Biochemist: The target is a DUF3297 family protein from Erythrobacter.

Target sequence: MTEENTPKPSGNDVPPAHLSVNPRNPAFDAEVLQRGVGIRFKDRVRTDIEEYSITEGWVRVQAGKTVDRKGQPLTIKLTGPVEAWYEDLGDNPPVAKRD

Starting minibinder: QSSEEVKRILRRILRKMQKENGEFEFEDDEDYSEKYLASMFLAYIKELPENERKKYQNNPELRSLVAELLKNYDFDEYYKKELYKIFGIKAQ

In silico complex, binder last:
Amino acid sequence: MTEENTPKPSGNDVPPAHLSVNPRNPAFDAEVLQRGVGIRFKDRVRTDIEEYSITEGWVRVQAGKTVDRKGQPLTIKLTGPVEAWYEDLGDNPPVAKRD
Amino acid sequence: QSSEEVKRILRRILRKMQKENGEFEFEDDEDYSEKYLASMFLAYIKELPENERKKYQNNPELRSLVAELLKNYDFDEYYKKELYKIFGIKAQ
Repeated sequence: MTEENTPKPSGNDVPPAHLSVNPRNPAFDAEVLQRGVGIRFKDRVRTDIEEYSITEGWVRVQAGKTVDRKGQPLTIKLTGPVEAWYEDLGDNPPVAKRD
Repeated sequence: QSSEEVKRILRRILRKMQKENGEFEFEDDEDYSEKYLASMFLAYIKELPENERKKYQNNPELRSLVAELLKNYDFDEYYKKELYKIFGIKAQ
């Protein structure tokens, strides 16, 4: 059985549908994040997204320096179309999006 | 005014903004401080497109709540000026 950790060859090489940069979040994935993940929300590329769900159509974005009582940074949740791609694939990477 | 009154005002504002804009999803926690709720409010305001701001200016209940908030919470001067402009409120 061949392991899938070689060069990214095809149009199916896209980030997961749910991803978080927060290690305490079940959607955290260090290997995915190390590749760099570009994210577009409502047709605008953003670099302040901490979590997204393509399937459900939302993002959590950074919203200041304040943390809650659990030590988690302030985010706000916004609903809308989400697209994501790997940044290590050069120009025109395949894009994960809701069909 | 008391911290609890400020938090009540902020929660009413945030719930009303969510009701008016389906793209906002206010996630409340009863343990949030007034500073935390105020920061959430400013973050949602930052996300408003310019063309949707008149929708909030034309909402008298929301404008009244924001005016009351401005009397009871000491925002930085930059944010005070933005909120007066966005909601069409005269400075106190």

Structural biologist: All the structures and binding outcomes we discuss are a model's predictions, not measurements.

Biochemist: What happens with E25W/A43Y/Y44L, which alters a binder loop and helix 2?

Structural biologist: The model finds this mutant far less likely to bind than the start, which we keep. Originally, binder E25 pairs backbones and forms a salt bridge with target K77. Binder A43 rests against target A63 and I76, while Y44 covers target I76 and L78 and hydrogen-bonds to the K77 backbone. The mutant cannot be placed reliably, and no single edit can be blamed.

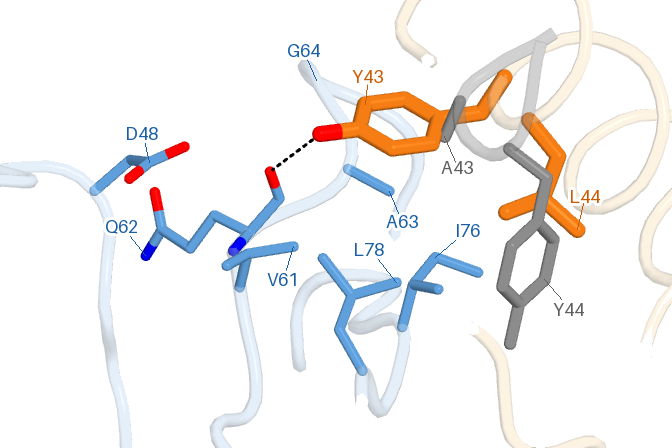
A43Y/Y44L near target A63, I76 and L78, with old side chains gray, new ones orange and target residues blue. Throughout, dashed lines are the polar contacts of just the one model drawn; the text goes by what most predictions agree on, which may be fewer bonds.

Biochemist: And Y36F, in helix 2?

Structural biologist: That is more likely to bind, by the model, and becomes the best design so far. Either ring lies against target loop residues T66, V67, D68 and L74. The tyrosine hydroxyl may be poorly accommodated there, but the unchanged contacts don't explain the gain.

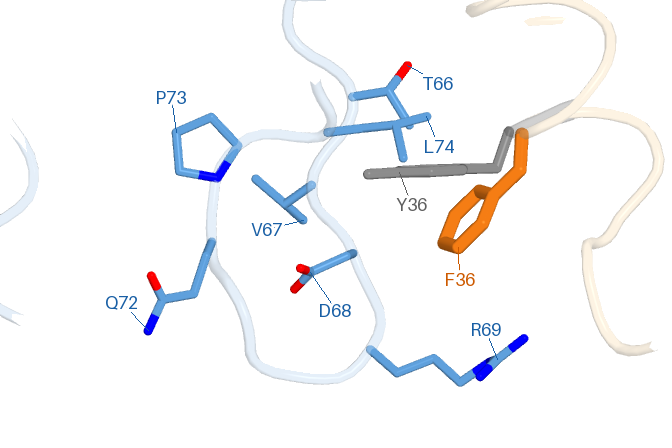
Y36F beside target T66, V67, D68 and L74.

Biochemist: With F36 in place, what does E25P/Y32G/A43S do?

Structural biologist: Predicted binding becomes much less likely, with no trustworthy pose. In the binder's loop, proline removes the charge and backbone NH opposite target K77, and glycine replaces a ring that only grazes target R69. Serine puts a hydroxyl by nonpolar target A63 and I76. Any of these could contribute.

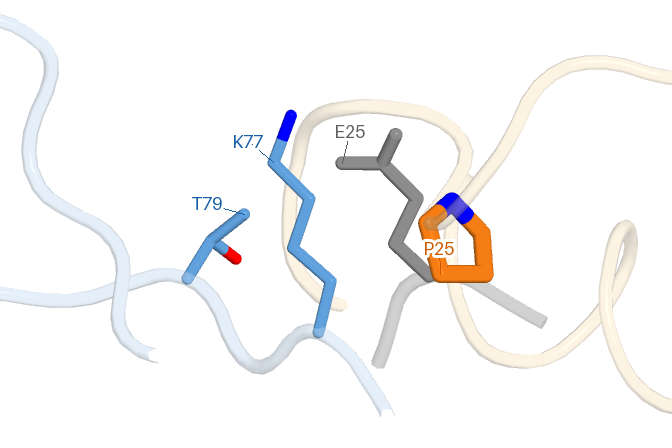
E25P with target K77 and T79.

Biochemist: What about Y78E, in helix 5?

Structural biologist: The modelled chance of binding hardly moves, so the edit is left out. Neither side chain keeps a contact with the target. Binder D76 gains a hydrogen bond to the target's K65 backbone, without evident benefit.

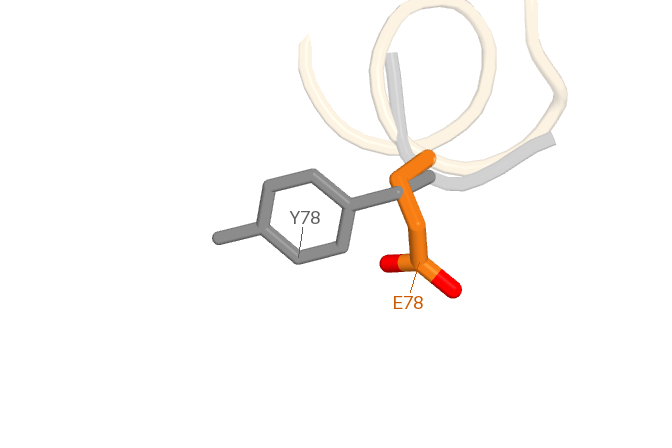
Y78E, with no target residue near enough to draw.

Biochemist: How does E47L, in helix 2, fare?

Structural biologist: It is far less likely to bind, by the model, which finds no convincing placement. Binder E47 forms a salt bridge with target R46 and leans on L78, despite the target's negative D48 nearby. Leucine could offer packing but no charge, suggesting that the salt bridge matters.

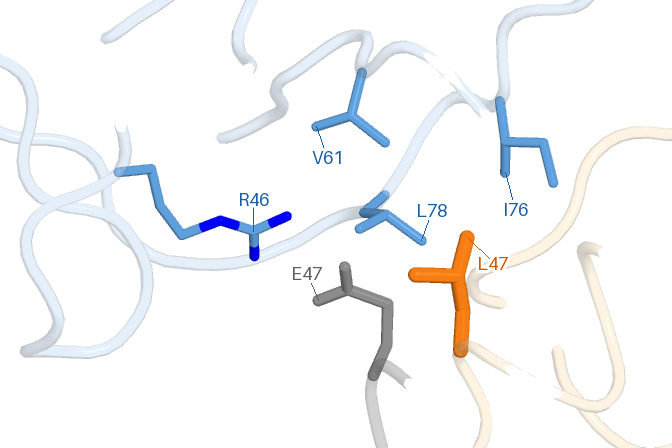
E47L among target R46, V61, I76 and L78.

Biochemist: Suppose the loop edits F24E/D31P come with Y79F in helix 5?

Structural biologist: The predicted likelihood of binding falls sharply. Binder residue 24 leaves target L78, residue 79 leaves target G64, and P31 rests on target R69 without the former hydrogen bond. The whole binder shifts: its N21 picks up target K77, L78 and T79, but its G22 and E23 lose their bonds to T79, and the salt bridge to target K42 breaks. Losing the F24 ring may unseat the loop, though that edit isn't isolated.

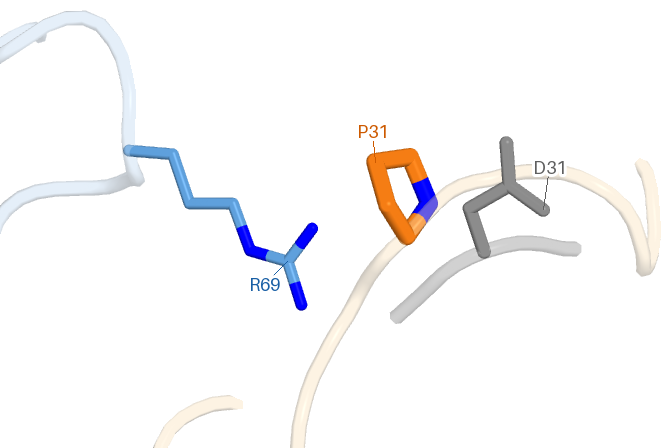
D31P by target R69, with the old binder overlaid on the new pose.

Biochemist: And A91P, near the binder's C terminus?

Structural biologist: Binding is about as likely as before in the model, so A91 stays. Neither residue has a lasting target contact. A salt bridge appears between binder E27 and target K77, to little effect.

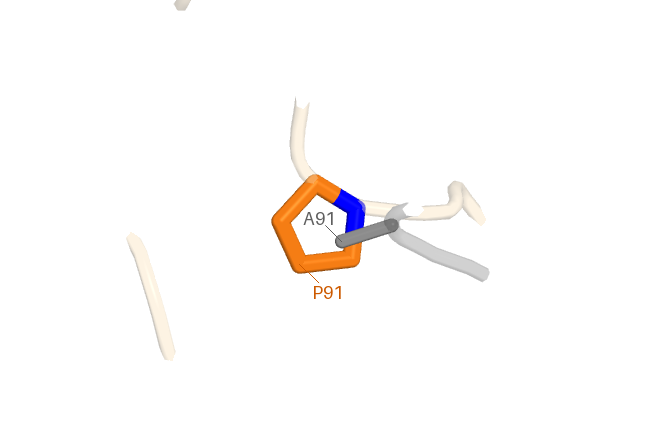
A91P, with no target residue within drawing range.

Biochemist: What comes of F36E/A43E/Y44E, all in helix 2?

Structural biologist: The model makes this mutant much less likely to bind. Binder E36 keeps its packing only with target L74 and sits near D68, E43 approaches target D48, and E44 merely brushes target I76 and L78. Binder F24 also slips from target L78 to I76. Charge repulsion and lost aromatic packing are plausible causes, but the edits' shares can't be separated.

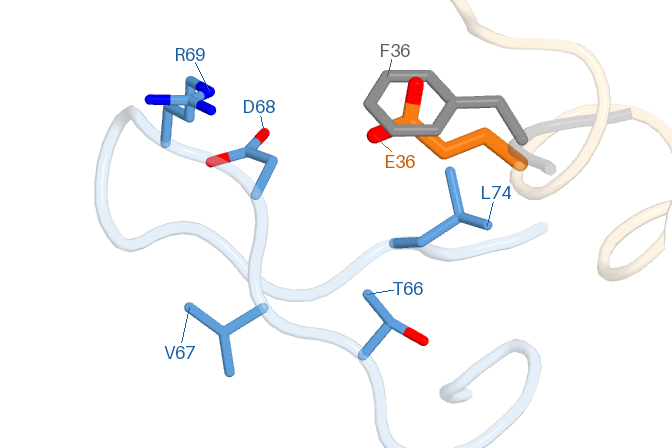
F36E alongside target T66, V67, D68, R69 and L74.

Biochemist: How about D31G/L62F/Y79E, spread over a loop and helices 4 and 5?

Structural biologist: By the model, it is less likely to bind. Binder G31 keeps the backbone hydrogen bond to target R69, and position 62 has no steady target partner either way. Binder residue 79 loses target G64, while S39 and D76 come off target T66 and K65, respectively. That points tentatively to Y79E.

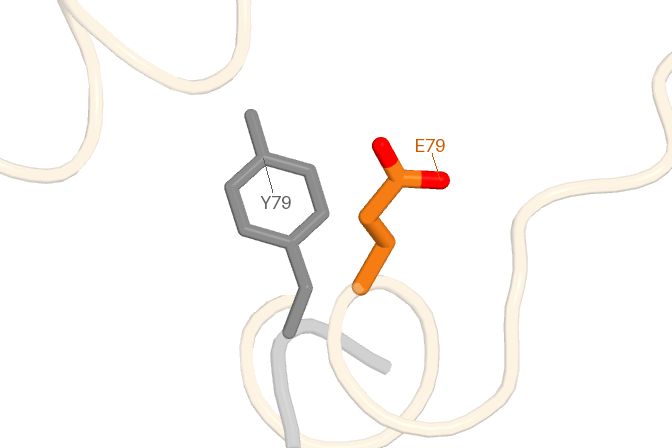
Y79E, with the old binder overlaid on the new pose and no target residue close enough to show.

Biochemist: What does the loop edit D31Y do?

Structural biologist: It leaves the predicted chance of binding about level, and the best design so far is unchanged. The backbone hydrogen bond to target R69 disappears and the tyrosine finds no stable partner, so that bond seems dispensable here.

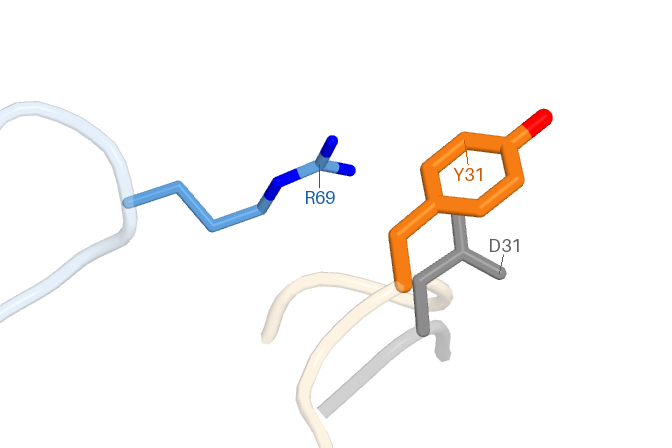
D31Y and target R69.

Biochemist: And E23L, earlier in that loop?

Structural biologist: This mutant is less likely to bind, according to the model. Leucine preserves the backbone bonds to target T79 but cannot form the salt bridge with target K42. Binder Y44 also loses its hydrogen bond to the target's K77 backbone, so the charge pair may help align neighbouring contacts.

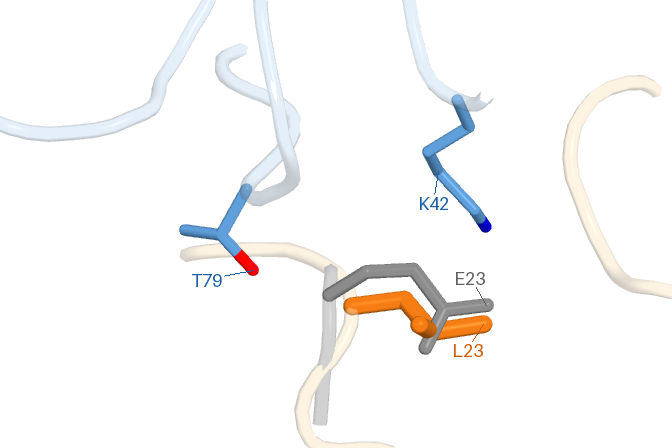
E23L near target K42 and T79.

Biochemist: What is the result for Y44F, in helix 2?

Structural biologist: Binding becomes far less likely in the prediction. The ring still covers target I76 and L78, but without the hydroxyl it cannot hydrogen-bond to the K77 backbone. Binder E27 also stops resting on target K77. The hydroxyl probably fixes the helix against this target strand more precisely than packing can.

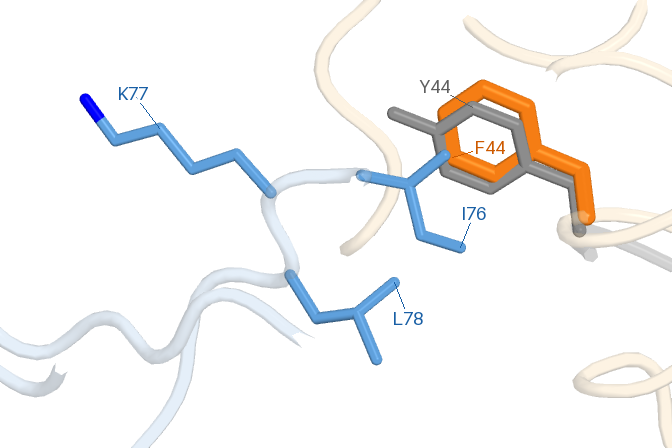
Y44F against target I76, K77 and L78.

Biochemist: And Y79K, in helix 5?

Structural biologist: The model judges it less likely to bind. Lysine loses the ring's contact with target G64, and binder E27, S39 and D76 lose their packing with target K77, T66 and K65, respectively. Glycine leaves its backbone exposed, which may suit a flat tyrosine better than a flexible, charged chain.

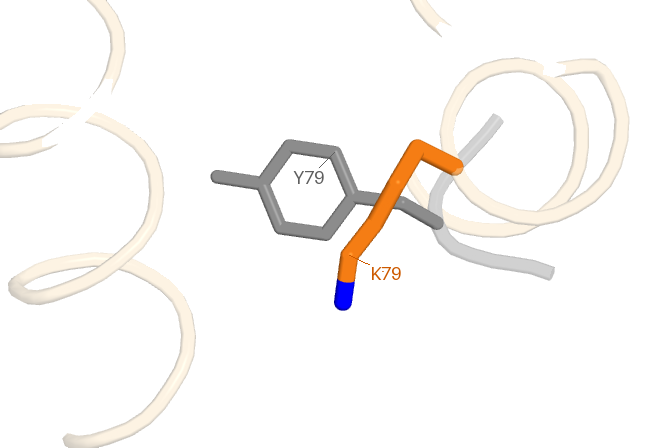
Y79K, with the old binder superposed on the new pose and no target residue in drawing range.

Biochemist: What about E27A/F36A/Y44H, across the loop and helix 2?

Structural biologist: Its modelled chance of binding drops steeply. Binder A27 gives up the salt bridge to target R60 and the contact with K77. Binder A36 reaches only target L74, and H44 only target I76, without the bond to the K77 backbone. Given Y44F, the edit at 44 might suffice, but all three remove contacts.

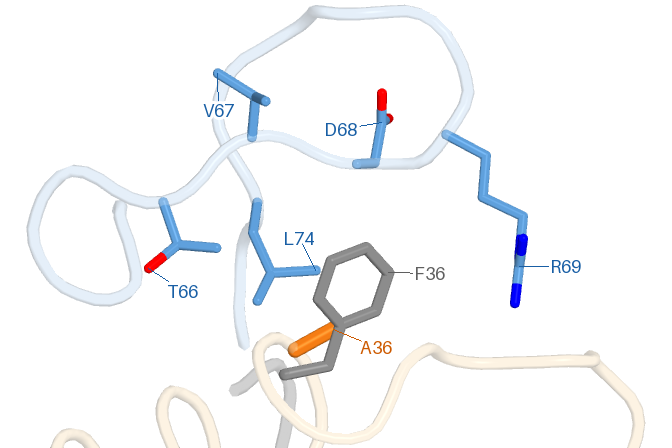
F36A facing target T66, V67, D68 and L74.

Biochemist: How does the loop edit E25D turn out?

Structural biologist: It is neither more nor less likely to bind, by the model, so E25 remains. Aspartate keeps the backbone pairing, packing and salt bridge with target K77, although binder E27 loses its packing there. Either length of acid appears to serve.

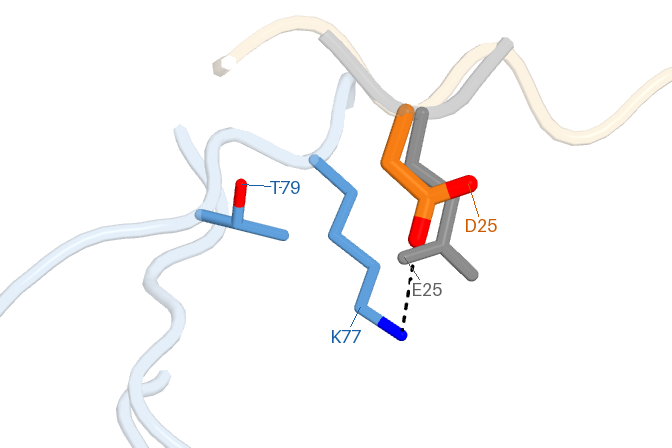
E25D next to target K77 and T79.

Biochemist: And Y32D/E47I/Y79E, in the loop and helices 2 and 5?

Structural biologist: That is much less likely to bind, by the model, and has no dependable pose. Isoleucine cannot pair with target R46, and the tyrosines near target R69 and G64 are gone. This fits the earlier single edits at binder positions 47 and 79, without showing which dominates.

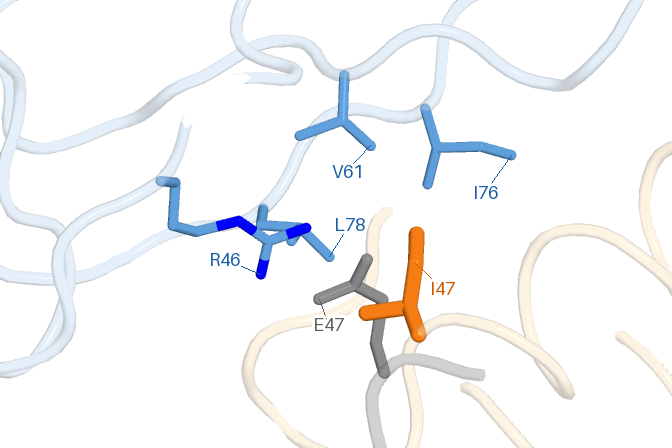
E47I with target R46, V61, I76 and L78.

Biochemist: What happens with D31Y/F36E/S39A, in the loop and helix 2?

Structural biologist: The model finds it more likely to bind, making it the best design so far. Binder E36 gives up packing with target T66 and V67, keeps D68 and L74, and adds a hydrogen bond to the R69 backbone. Binder A39 still touches target T66 without serine's hydrogen bond, and Y31 retains the backbone bond to target R69. Elsewhere, binder D76 bonds to the target's K65 backbone, and Y79 reaches target A63.

No edit earns the credit alone. D31Y was neutral by itself, and F36E fared badly alongside A43E/Y44E. Perhaps glutamate can engage this target loop when the rest of helix 2 stays anchored.

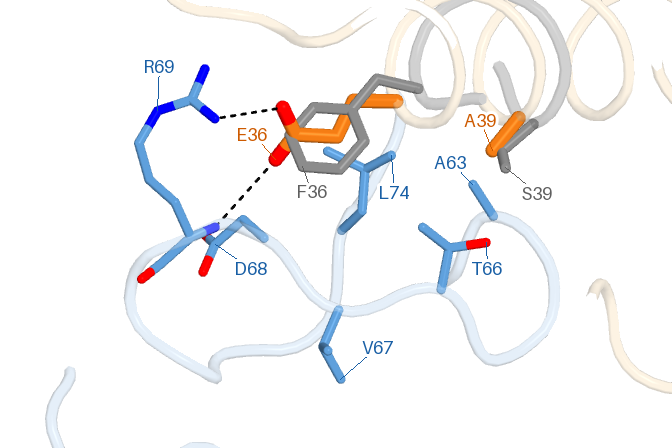
F36E/S39A beside target T66, D68, R69 and L74.

Biochemist: Building on that design, what does R15Y in helix 1 do?

Structural biologist: The predicted likelihood of binding is essentially unchanged, so R15 is kept. Neither residue holds a target contact. Binder E25 loses its packing with target T79, apparently at little cost.

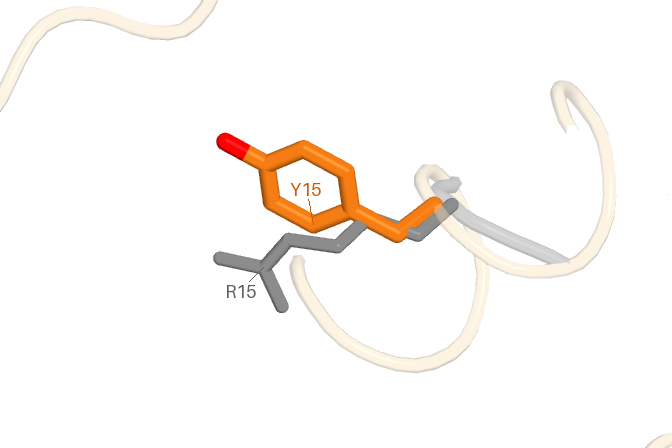
R15Y, with no target residue close enough to appear.

Biochemist: And Y31R, in the loop?

Structural biologist: It is about equally likely to bind in the model, and isn't adopted. Arginine loses the backbone bond to target R69 and brings a like charge near it. As with D31Y, this position seems tolerant.

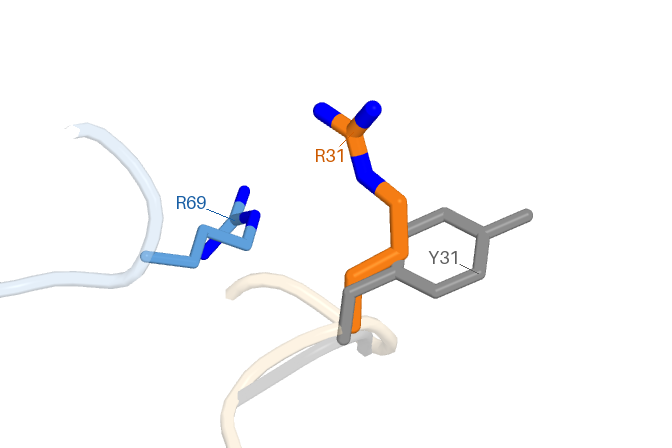
Y31R near target R69.

Biochemist: Which design is best overall?

Structural biologist: The one carrying D31Y/Y36E/S39A relative to the start. The model places it confidently and finds it more likely to bind than the starting design.

Final sequence: QSSEEVKRILRRILRKMQKENGEFEFEDDEYYSEKELAAMFLAYIKELPENERKKYQNNPELRSLVAELLKNYDFDEYYKKELYKIFGIKAQ

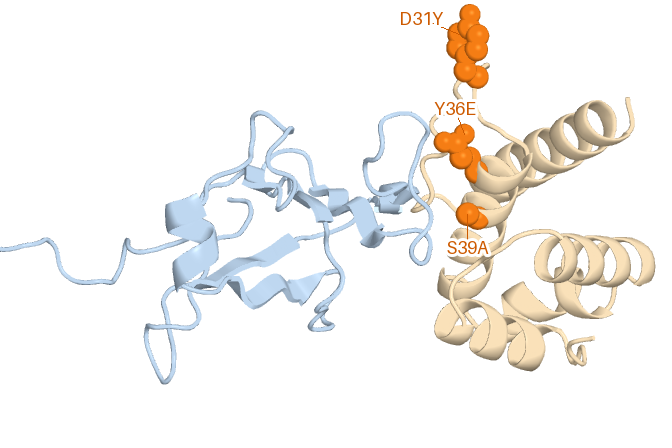
The final complex, with the target pale blue, the binder pale orange and the D31Y/Y36E/S39A side chains as orange spheres.

Biochemist: So what does this target want from a binder?

Structural biologist: The predictions favor nonpolar cover for target A63, L74, I76 and L78, supplied by binder F24, M40, a small A43 and Y44. Position 44 has the clearest requirement: tyrosine, with its hydroxyl bonded to the target's K77 backbone.

Around that core, they favor a loop that pairs backbones with target K77 and T79, and acids facing the target's basic residues: binder E23 with K42, E25 or D25 with K77, E27 with R60, and especially E47 with R46. Along the target loop from A63 to R69, tyrosine is preferred at binder position 79. At 36, phenylalanine improves on tyrosine, and glutamate does better still when accompanied by Y31 and A39.

Binder positions 15, 31, 78 and 91 tolerate the single edits tried. The predictions argue against making 23 or 47 hydrophobic, removing the hydroxyl at 44, putting a charge at 79, or making 36, 43 and 44 acidic together.